Client: The target is a tyrosine-protein phosphatase domain-containing protein from Strongyloidoidea: MTSSKSKEVIQKWVRSILEKGVTNLRKEFADNKRYFPKDITLTAFKEAHPLRKNRYKDVPMQDKGRVVLNFPGGTGDYIHANYVSTPNSEKRFICTQGPLENTVVDFYRMIMQEEIECIIMLCNLVEKGQPKCFLYWPDKKDETKKFDEFEVTCIDKGELEKAYPNILKTTLKIKSNYEGKKIEQIVRHIYWTDWPDRGVPSNTDSATTLLNYVRGTTKPILVHCSAGIGRTGSIVAIEYILEKFVNAESPESPIDIFKLIRDQRPYSIQTELQFLFVQKVILDLIIGRNRKKMDPKMLALLEKFDKEYEEACNQAL

The starting minibinder is: NKRLIFFLYFYVIIFFIYYDDDDDDEFPYTLNKEMDKYYEEFKKFYKENGGDLDKLAEYLFKKFKK

The two are predicted to dock like this:
């Protein structure tokens, strides 16, 4: 049911992407870059803006699917965060903005409420001289930070793997003591340090390595960059496609997946390069270094794809 | 964990999607440490069982008590 169907689905996808090519993928993004879900409401987002709980005015948070806070502490039920579904789970991800100083308590309320096991951070604290995210965690071993009734301790810190010094793993122990209830939770903080804003990483296997590390989780994967849409949406799209393959199902077209994710979190996947990167990660994973088995027509299309992808990345520098 | 087993199966499929029996290329991407230790075992099982991915999938389910 199974292995031959899976191979067929994967090979058909590779053929489809390579026949479309970089030029047509760029055109699809350009034609749809303003896609915005219809008939959504933004009531909580608008009410929260005067409270300075939204990092960016122009990055909306729709009411449907938002994380509604019900854990003690903080003020109200709002955080700029929502559940994003993948083929295998309605709540595979929580996509959120980089925490502000005044929303860190709400961020930890969400972590405890949702029993988060892993946080993926895709931005730096400062990028091109601009603040992008508050330092919401202790980043030195044995350091403890206190945020209201949350105590957060860095119990271990290191590289995710020696081959990936650009990805840091920090093990956090989070304690809360609201209303006499003591709750303790271990959370792994996975920080990809060199994904440029509005650009793409220099290599693609960091994305698959990172996703492999968090794939065993059963609770939502908490993922953020600065706004929680561009780099964040790209990671969601990659896992979406991988889950389809795991199910032996044909993924929707690249632009349809883009729209499906934007229907859940508006403006997800911000740039042509991020859109291309999603496809390139999947191609590199499937084909890797074993391309000598491809028929000559497909190999020629692959070489053209890689050349044009690199040209697009260099043009954006 | 069921999700990990299904992804392990997927990684085995993509390794063999373009596999050449005389090819000794290493798998190009790091799996988590638990999955990596089984890679050579699964490759060996696959070759010894006539390149049958469905037999490998059944073997994986039995091995991980599913």
């Amino acid at each position: 049911m199974t292995s031959s169907k899976s191979k067929e689905v994967i090979q058909k996808w590779v053929r489809s992407i390579l026949e479309k090519g970089v030029t047509n993928l760029r055109k699809e993004f350009a034609d749809n870059k303003r896609y915005f879900p219809k008939d959504i409401t933004l009531t909580a987002f608008k009410e929260a803006h005067p409270l300075r709980k939204n990092r960016y005015k122009d990055v909306p948070m729709q009411d449907k699917g938002r994380v509604v806070l019900n854990f003690p502490g903080g003020t109200g039920d709002y955080i700029h965060a929502n559940y994003v579904s993948t083929p295998n789970s309605e709540k595979r991800f929580i996509c959120t903005q980089g925490p502000l100083e005044n929303t860190v308590v709400d961020f930890y309320r969400m972590i405890m409420q949702e029993e988060i096991e892993c946080i993926i951070m895709l931005c730096n604290l400062v990028e091109k001289g601009q603040p992008k995210c508050f330092l919401y965690w202790p980043d030195k071993k044995d350091e403890t930070k206190k945020f209201d009734e949350f105590e957060v301790t860095c119990i271990d810190k290191g590289e995710l793997e020696k081959a990936y010094p650009n990805i840091l793993k920090t093990t956090l122990k989070i304690k809360s003591n609201y209303e006499g209830k003591k709750i303790e939770q271990i959370v792994r903080h996975i920080y990809w340090t060199d994904w440029p804003d509005r650009g793409v990483p220099s290599n693609t296997d960091s994305a698959t390595t990172l996703l492999n590390y968090v794939r065993g989780t059963t609770k939502p994967i908490l993922v953020h960059c600065s706004a929680g849409i561009g780099r964040t949406g790209s990671i969601v799209a990659i896992e979406y496609i991988l889950e389809k393959f795991v199910n032996a199902e044909s993924p929707e077209s690249p632009i349809d997946i883009f729209k499906l994710i934007r229907d859940q979190r508006p403006y997800s996947i911000q740039t042509e390069l991020q859109f291309l990167f999603v496809q390139k990660v999947i191609l590199d994973l499937i084909i890797g270094r074993n391309r000598k088995k491809m028929d000559p027509k497909m190999l020629a299309l692959l070489e053209k794809f890689d050349k044009e992808y690199e040209e697009a990345c260099n043009q954006a520098l | 964990n069921k999700r990990l087993i299904f992804f392990l199966y997927f990684y085995v499929i993509i390794f063999f999607i373009y596999y050449d029996d005389d090819d000794d290329d290493e798998f190009p991407y790091t799996l988590n440490k638990e999955m990596d230790k089984y890679y050579e075992e699964f490759k060996k099982f696959y070759k010894e069982n006539g390149g049958d991915l469905d037999k490998l999938a059944e073997y994986l389910f039995k091995k991980f008590k599913k």

Consultant: All structures and binding effects here are computed rather than measured, and may be mistaken.

Client: Are Tyr18Arg and Tyr29Gln in the binder favourable for binding?

Consultant: No, they are predicted to be very unfavourable. Tyr18 lies against target Ile287, Lys293 and Met294, while Tyr29 hydrogen-bonds to the backbone of target Leu285. Without both rings, no reliable binding arrangement emerges, though either replacement could be responsible.

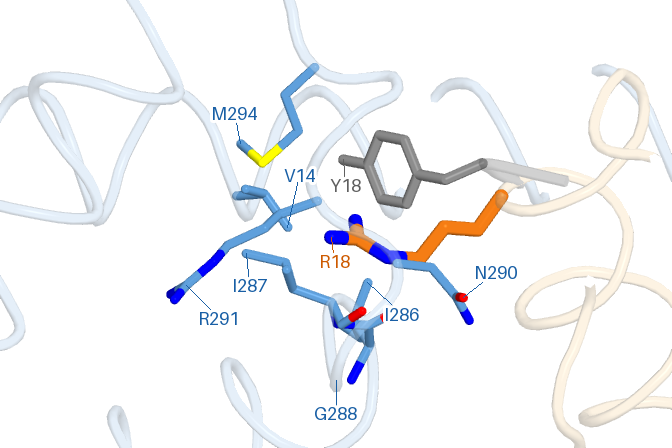
Tyr18Arg laid onto the parent's pose near target Ile287 and Met294, with the old side chain gray, the new orange and target residues blue. In every panel, a dashed line is a polar contact in that particular model; the text goes by what most predictions agree on, which may be fewer bonds.

Client: What do Phe16Asp and Ile17Leu do to affinity?

Consultant: They raise predicted affinity, and this becomes the parent. Phe16 has no lasting contact, whereas Asp16 forms a salt bridge with target Lys7 and a backbone hydrogen bond to target Lys293. Leu17 keeps isoleucine's contacts with target Lys7, Ile10 and Gln11. The charge pairing plausibly helps, but is not tested alone.

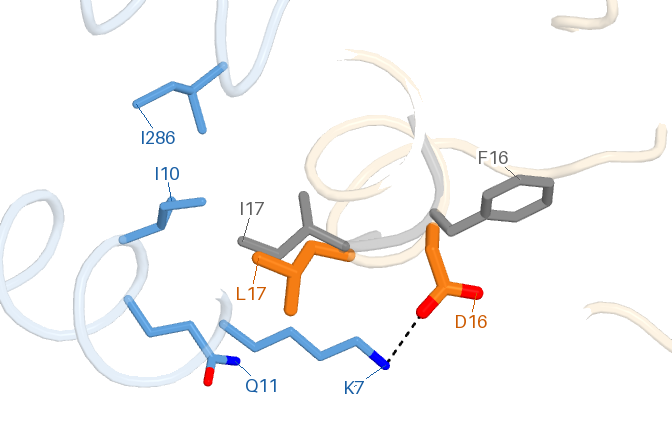
Phe16Asp and Ile17Leu beside target Lys7, Ile10 and Gln11.

Client: Do Phe10Gln and Leu17Ala improve binding?

Consultant: No, modelled binding is far worse, with no dependable placement. In the parent, Phe10 fills a hydrophobic patch of target Ile10, Leu242, Phe245 and Val246. Polar glutamine probably suits it poorly, and alanine shortens the neighbouring contact at position 17.

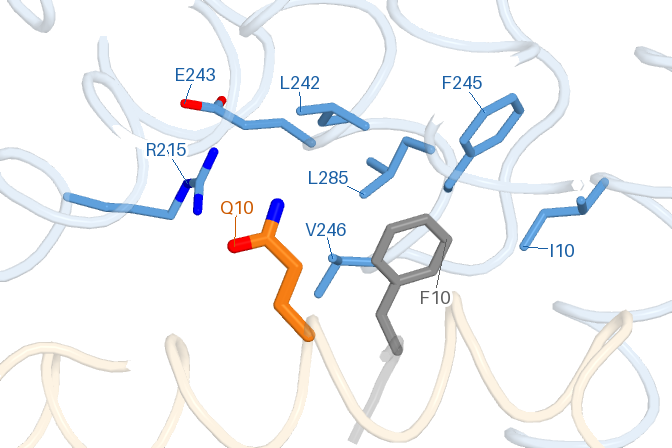
Phe10Gln among target Ile10, Leu242, Phe245 and Val246.

Client: Are Phe7Gln and Asp54Leu tolerated without loss of affinity?

Consultant: No, a large loss is predicted, and the binder's position becomes uncertain. Phe7 rests on target Arg215, Leu242, Glu243 and Val246, and Asp54 hydrogen-bonds to target Ser3. Glutamine gives up the broad nonpolar face, and leucine's side chain cannot make that bond.

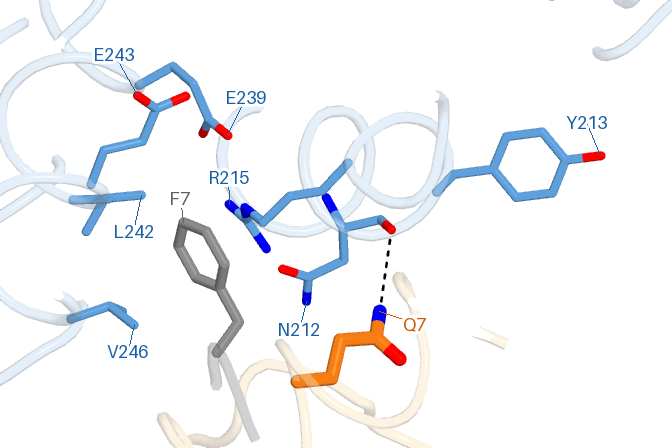
Phe7Gln near target Arg215, Leu242 and Val246.

Client: Are Arg3Tyr and Asp20Phe favourable?

Consultant: No, the prediction is strongly unfavourable, with no clear binding mode. Arg3 hydrogen-bonds to the backbone of target Thr217, despite the nearby positive charge of target Arg92. Asp20 forms a salt bridge with target Lys292, which phenylalanine cannot. Either loss may matter.

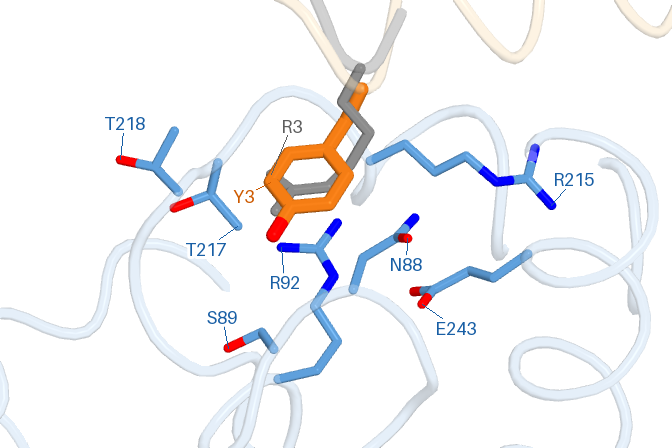
Arg3Tyr near target Arg92, Arg215 and Thr217.

Client: What do Asp16Ser and Leu53Tyr do to affinity?

Consultant: They lower predicted affinity sharply, leaving no trustworthy complex. Serine lacks the charge that pairs with target Lys7, and tyrosine may be too bulky where Leu53 meets target Ser3.

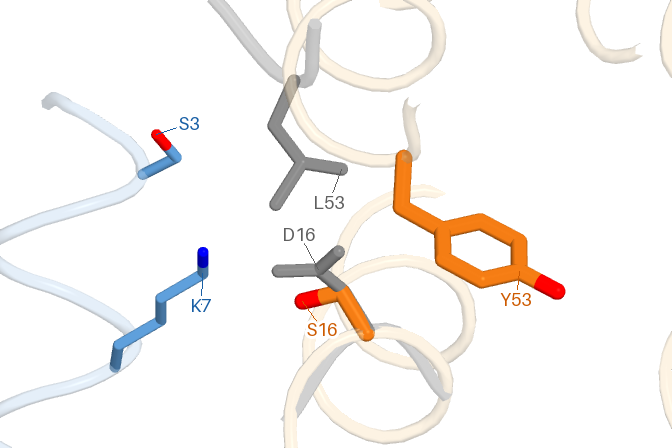
Asp16Ser and Leu53Tyr with target Lys7 and Ser3.

Client: Do Tyr11Gln and Asp20Phe improve binding?

Consultant: No, computed binding is much worse, and the placement unreliable. Tyr11 hydrogen-bonds to target Asn212 and Arg215 and leans on target Leu285; glutamine offers polarity without the ring. Asp20Phe also appears in an earlier large loss, so Tyr11Gln cannot be singled out.

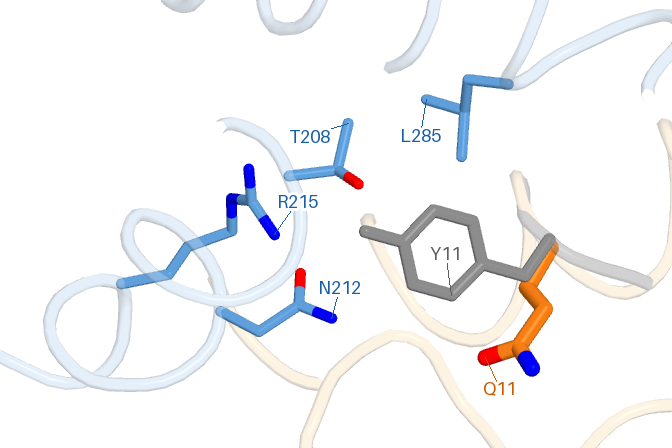
Tyr11Gln near target Asn212, Arg215 and Leu285.

Client: Are Tyr29Lys and Lys43Met tolerated?

Consultant: Yes, predicted affinity even improves, giving a new parent. Lys29 abandons tyrosine's hydrogen bonds to the backbone of target Asp284 and Leu285, and only grazes target Thr209 and Asn212. Position 43 stays off the interface. Meanwhile, binder Tyr18 gains contact with target Ile287, and binder Tyr19 hydrogen-bonds to the backbone of target Gly288, so loop rearrangement may explain the gain.

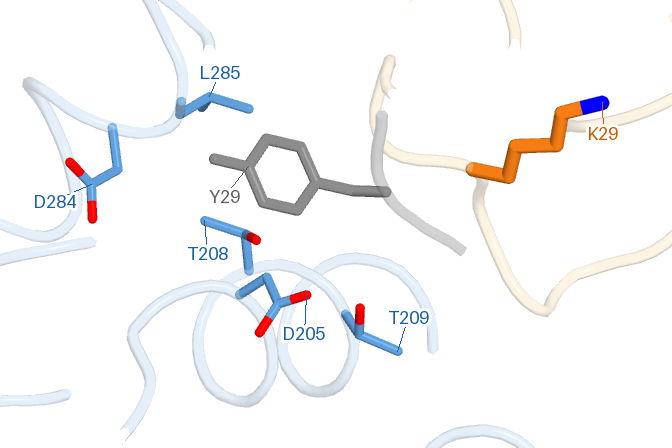
Tyr29Lys near target Thr209, Asp284 and Leu285.

Client: Are Leu4Ser and Tyr11Trp favourable?

Consultant: No, they are modelled as highly unfavourable. Serine hardly reaches target Arg215 and Gly216, which Leu4 covers. Trp11 still meets target Leu285 but loses the hydrogen bond to target Asn212, suggesting that a ring alone may not suffice there.

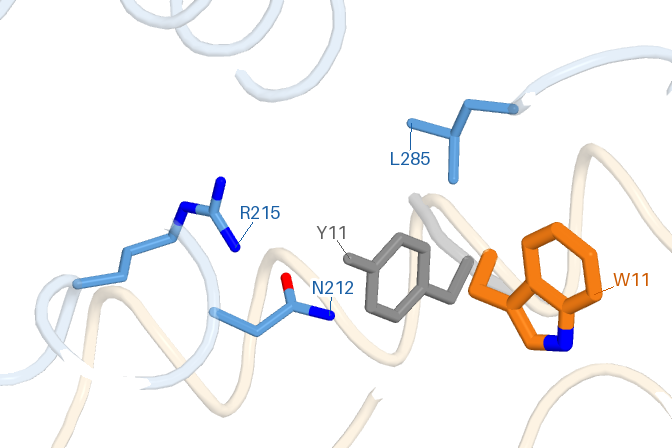
Tyr11Trp near target Asn212 and Leu285.

Client: What do Tyr19Gly and Lys29Tyr do to affinity?

Consultant: They lower predicted affinity. Glycine keeps a backbone hydrogen bond to target Lys293, but loses Tyr19's contact with target Ile287 and its bonds to the backbone of target Leu285 and Gly288. Tyr29 regains its own bond to Leu285, apparently without making up the difference.

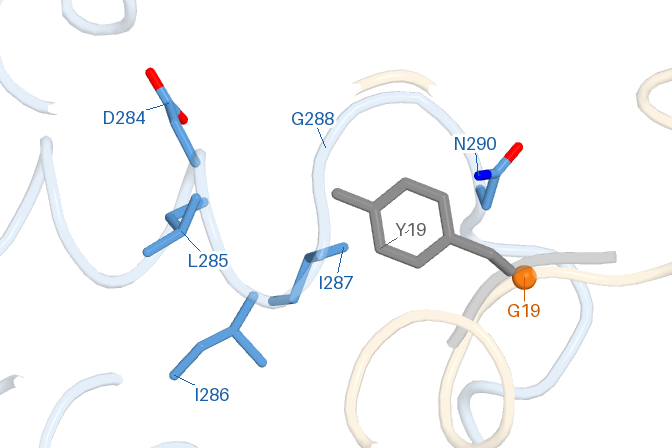
Tyr19Gly beside target Leu285, Ile287 and Gly288.

Client: Do Phe7Asn and Glu26His improve binding?

Consultant: No, predicted binding is far weaker, with no settled arrangement. Asparagine, like glutamine, puts a polar group against target Leu242 and Val246, which probably costs hydrophobic contact. However, histidine also replaces an acid lying beside target Arg289.

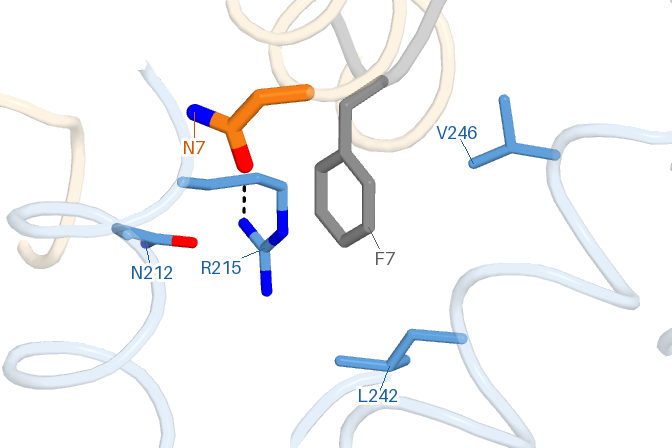
Phe7Asn near target Arg215, Leu242 and Val246.

Client: Are Tyr18Val and Tyr19His tolerated?

Consultant: No, some affinity is predicted to be lost. Val18 touches target Asn290 instead of Ile286, Ile287 and Met294, and His19 retains only the backbone bond to target Lys293. These smaller side chains seem to leave that hydrophobic stretch less covered.

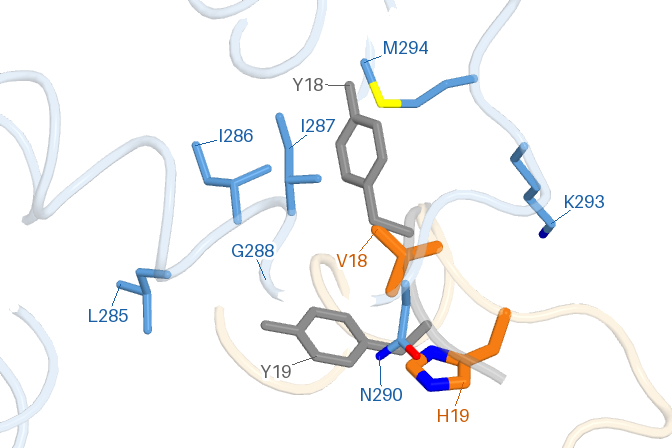
Tyr18Val and Tyr19His near target Ile286, Ile287 and Met294.

Client: Are Phe6Trp and Tyr18Pro favourable?

Consultant: No, the computed effect is very unfavourable. Trp6 only brushes target Val246, where Phe6 sits snugly. Pro18 gives up tyrosine's hydrophobic contacts and may distort the helix end, since binder Asp16 also loses its backbone bond to target Lys293.

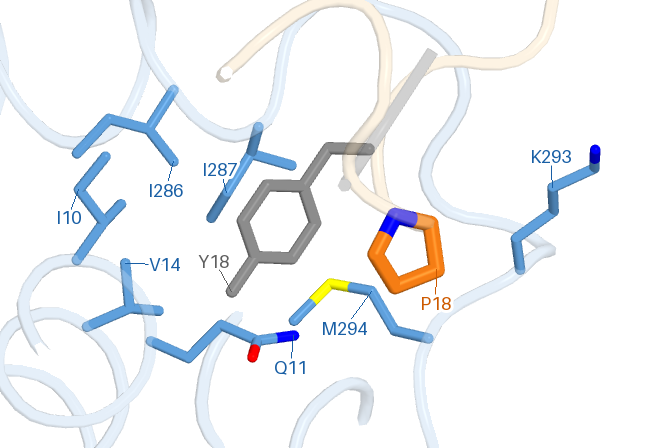
Tyr18Pro near target Ile286, Ile287 and Met294.

Client: What do Phe7Trp and Asp16Thr do to affinity?

Consultant: They reduce predicted affinity. Trp7 keeps phenylalanine's contacts and adds target Glu239 and Glu243, while Thr16 loses the salt bridge to target Lys7. The missing charge is a plausible cause, although the larger ring could also fit less well.

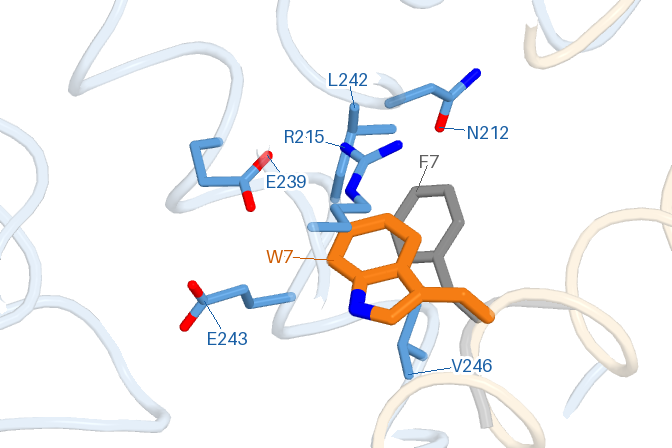
Phe7Trp near target Glu239, Leu242, Glu243 and Val246.

Client: Do Leu8Val and Lys33Pro improve binding?

Consultant: Yes, modelled binding improves, and this becomes the parent. Neither position has a lasting target contact before or after. Binder Asp22 gains a salt bridge with target Lys292, but the contacts do not reveal how the replacements bring this about.

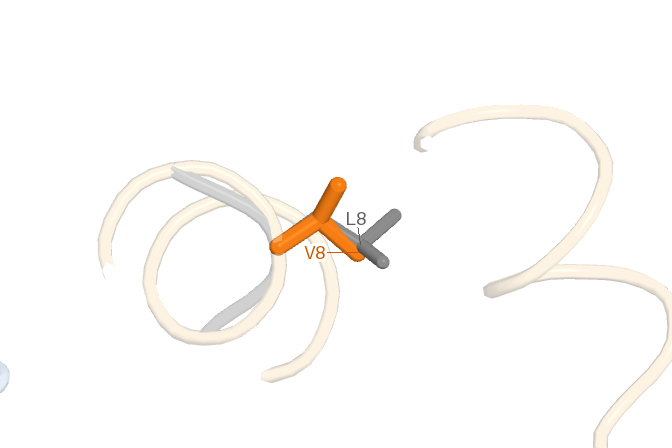
Leu8Val, with no target residue close enough to be drawn.

Client: Are Tyr19Gly and Thr30Asp tolerated?

Consultant: No, predicted affinity falls. Tyr19's side-chain contacts disappear again. Position 30 leaves target Asn212 and places a negative charge beside target Glu161, which probably repels it. Binder Asp22 also loses its new salt bridge.

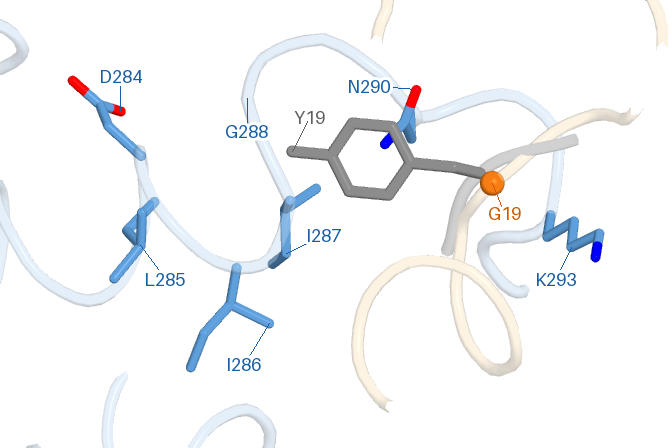
Tyr19Gly near target Ile287, Gly288 and Lys293.

Client: Are Phe6Arg and Tyr19Gly favourable?

Consultant: They are predicted to be about neutral, so the parent stays. Arg6 keeps contact with target Val246 and adds a hydrogen bond to target Asn247, while Gly19 again keeps only its backbone bond. Either arginine compensates, or Tyr19 matters less than the earlier pairs suggest.

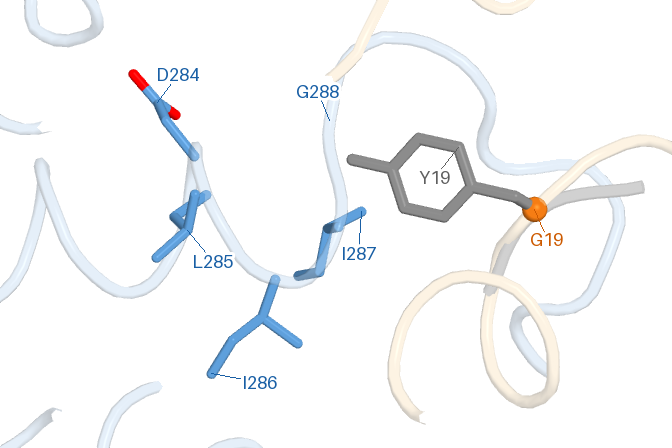
Tyr19Gly beside target Leu285, Ile287 and Gly288.

Client: Which design is best overall?

Consultant: The one carrying Leu8Val, Phe16Asp, Ile17Leu, Tyr29Lys, Lys33Pro and Lys43Met, which has a confidently modelled interface and is predicted to bind far better than the start: NKRLIFFVYFYVIIFDLYYDDDDDDEFPKTLNPEMDKYYEEFMKFYKENGGDLDKLAEYLFKKFKK

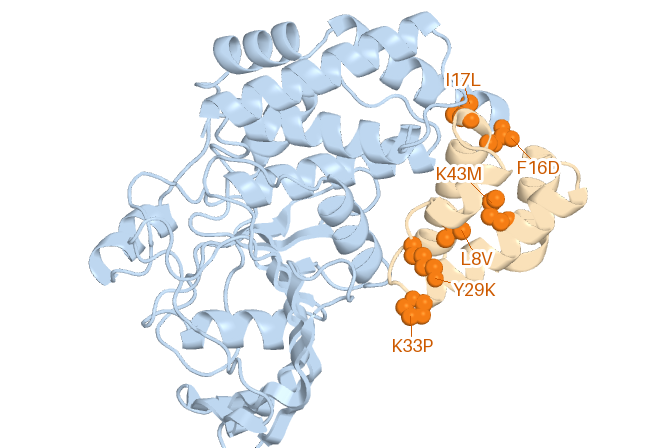
The final complex, with the target pale blue, the binder pale orange and side chains differing from the start as orange spheres.

Client: What does this target want from a binder?

Consultant: Every replacement comes paired, so individual roles are inferred. The predictions favour a hydrophobic face on the binder's first helix: Phe7 and Phe10 against target Leu242 and Val246, Leu4 by target Arg215, Leu17 by target Ile10, and Tyr18 on target Ile286, Ile287 and Met294. Binder Tyr11 supplies both a ring and a hydrogen bond to target Asn212.

Around that core, they favour acids at binder positions 16 and 22, facing target Lys7 and Lys292, and keeping binder Arg3, Asp20, Leu53 and Asp54. Binder position 29 does well with lysine, and positions 6 and 19 allow some latitude. They argue against small or polar residues in the hydrophobic core, tryptophan at binder position 11, proline at 18, and an acid at 30 beside target Glu161.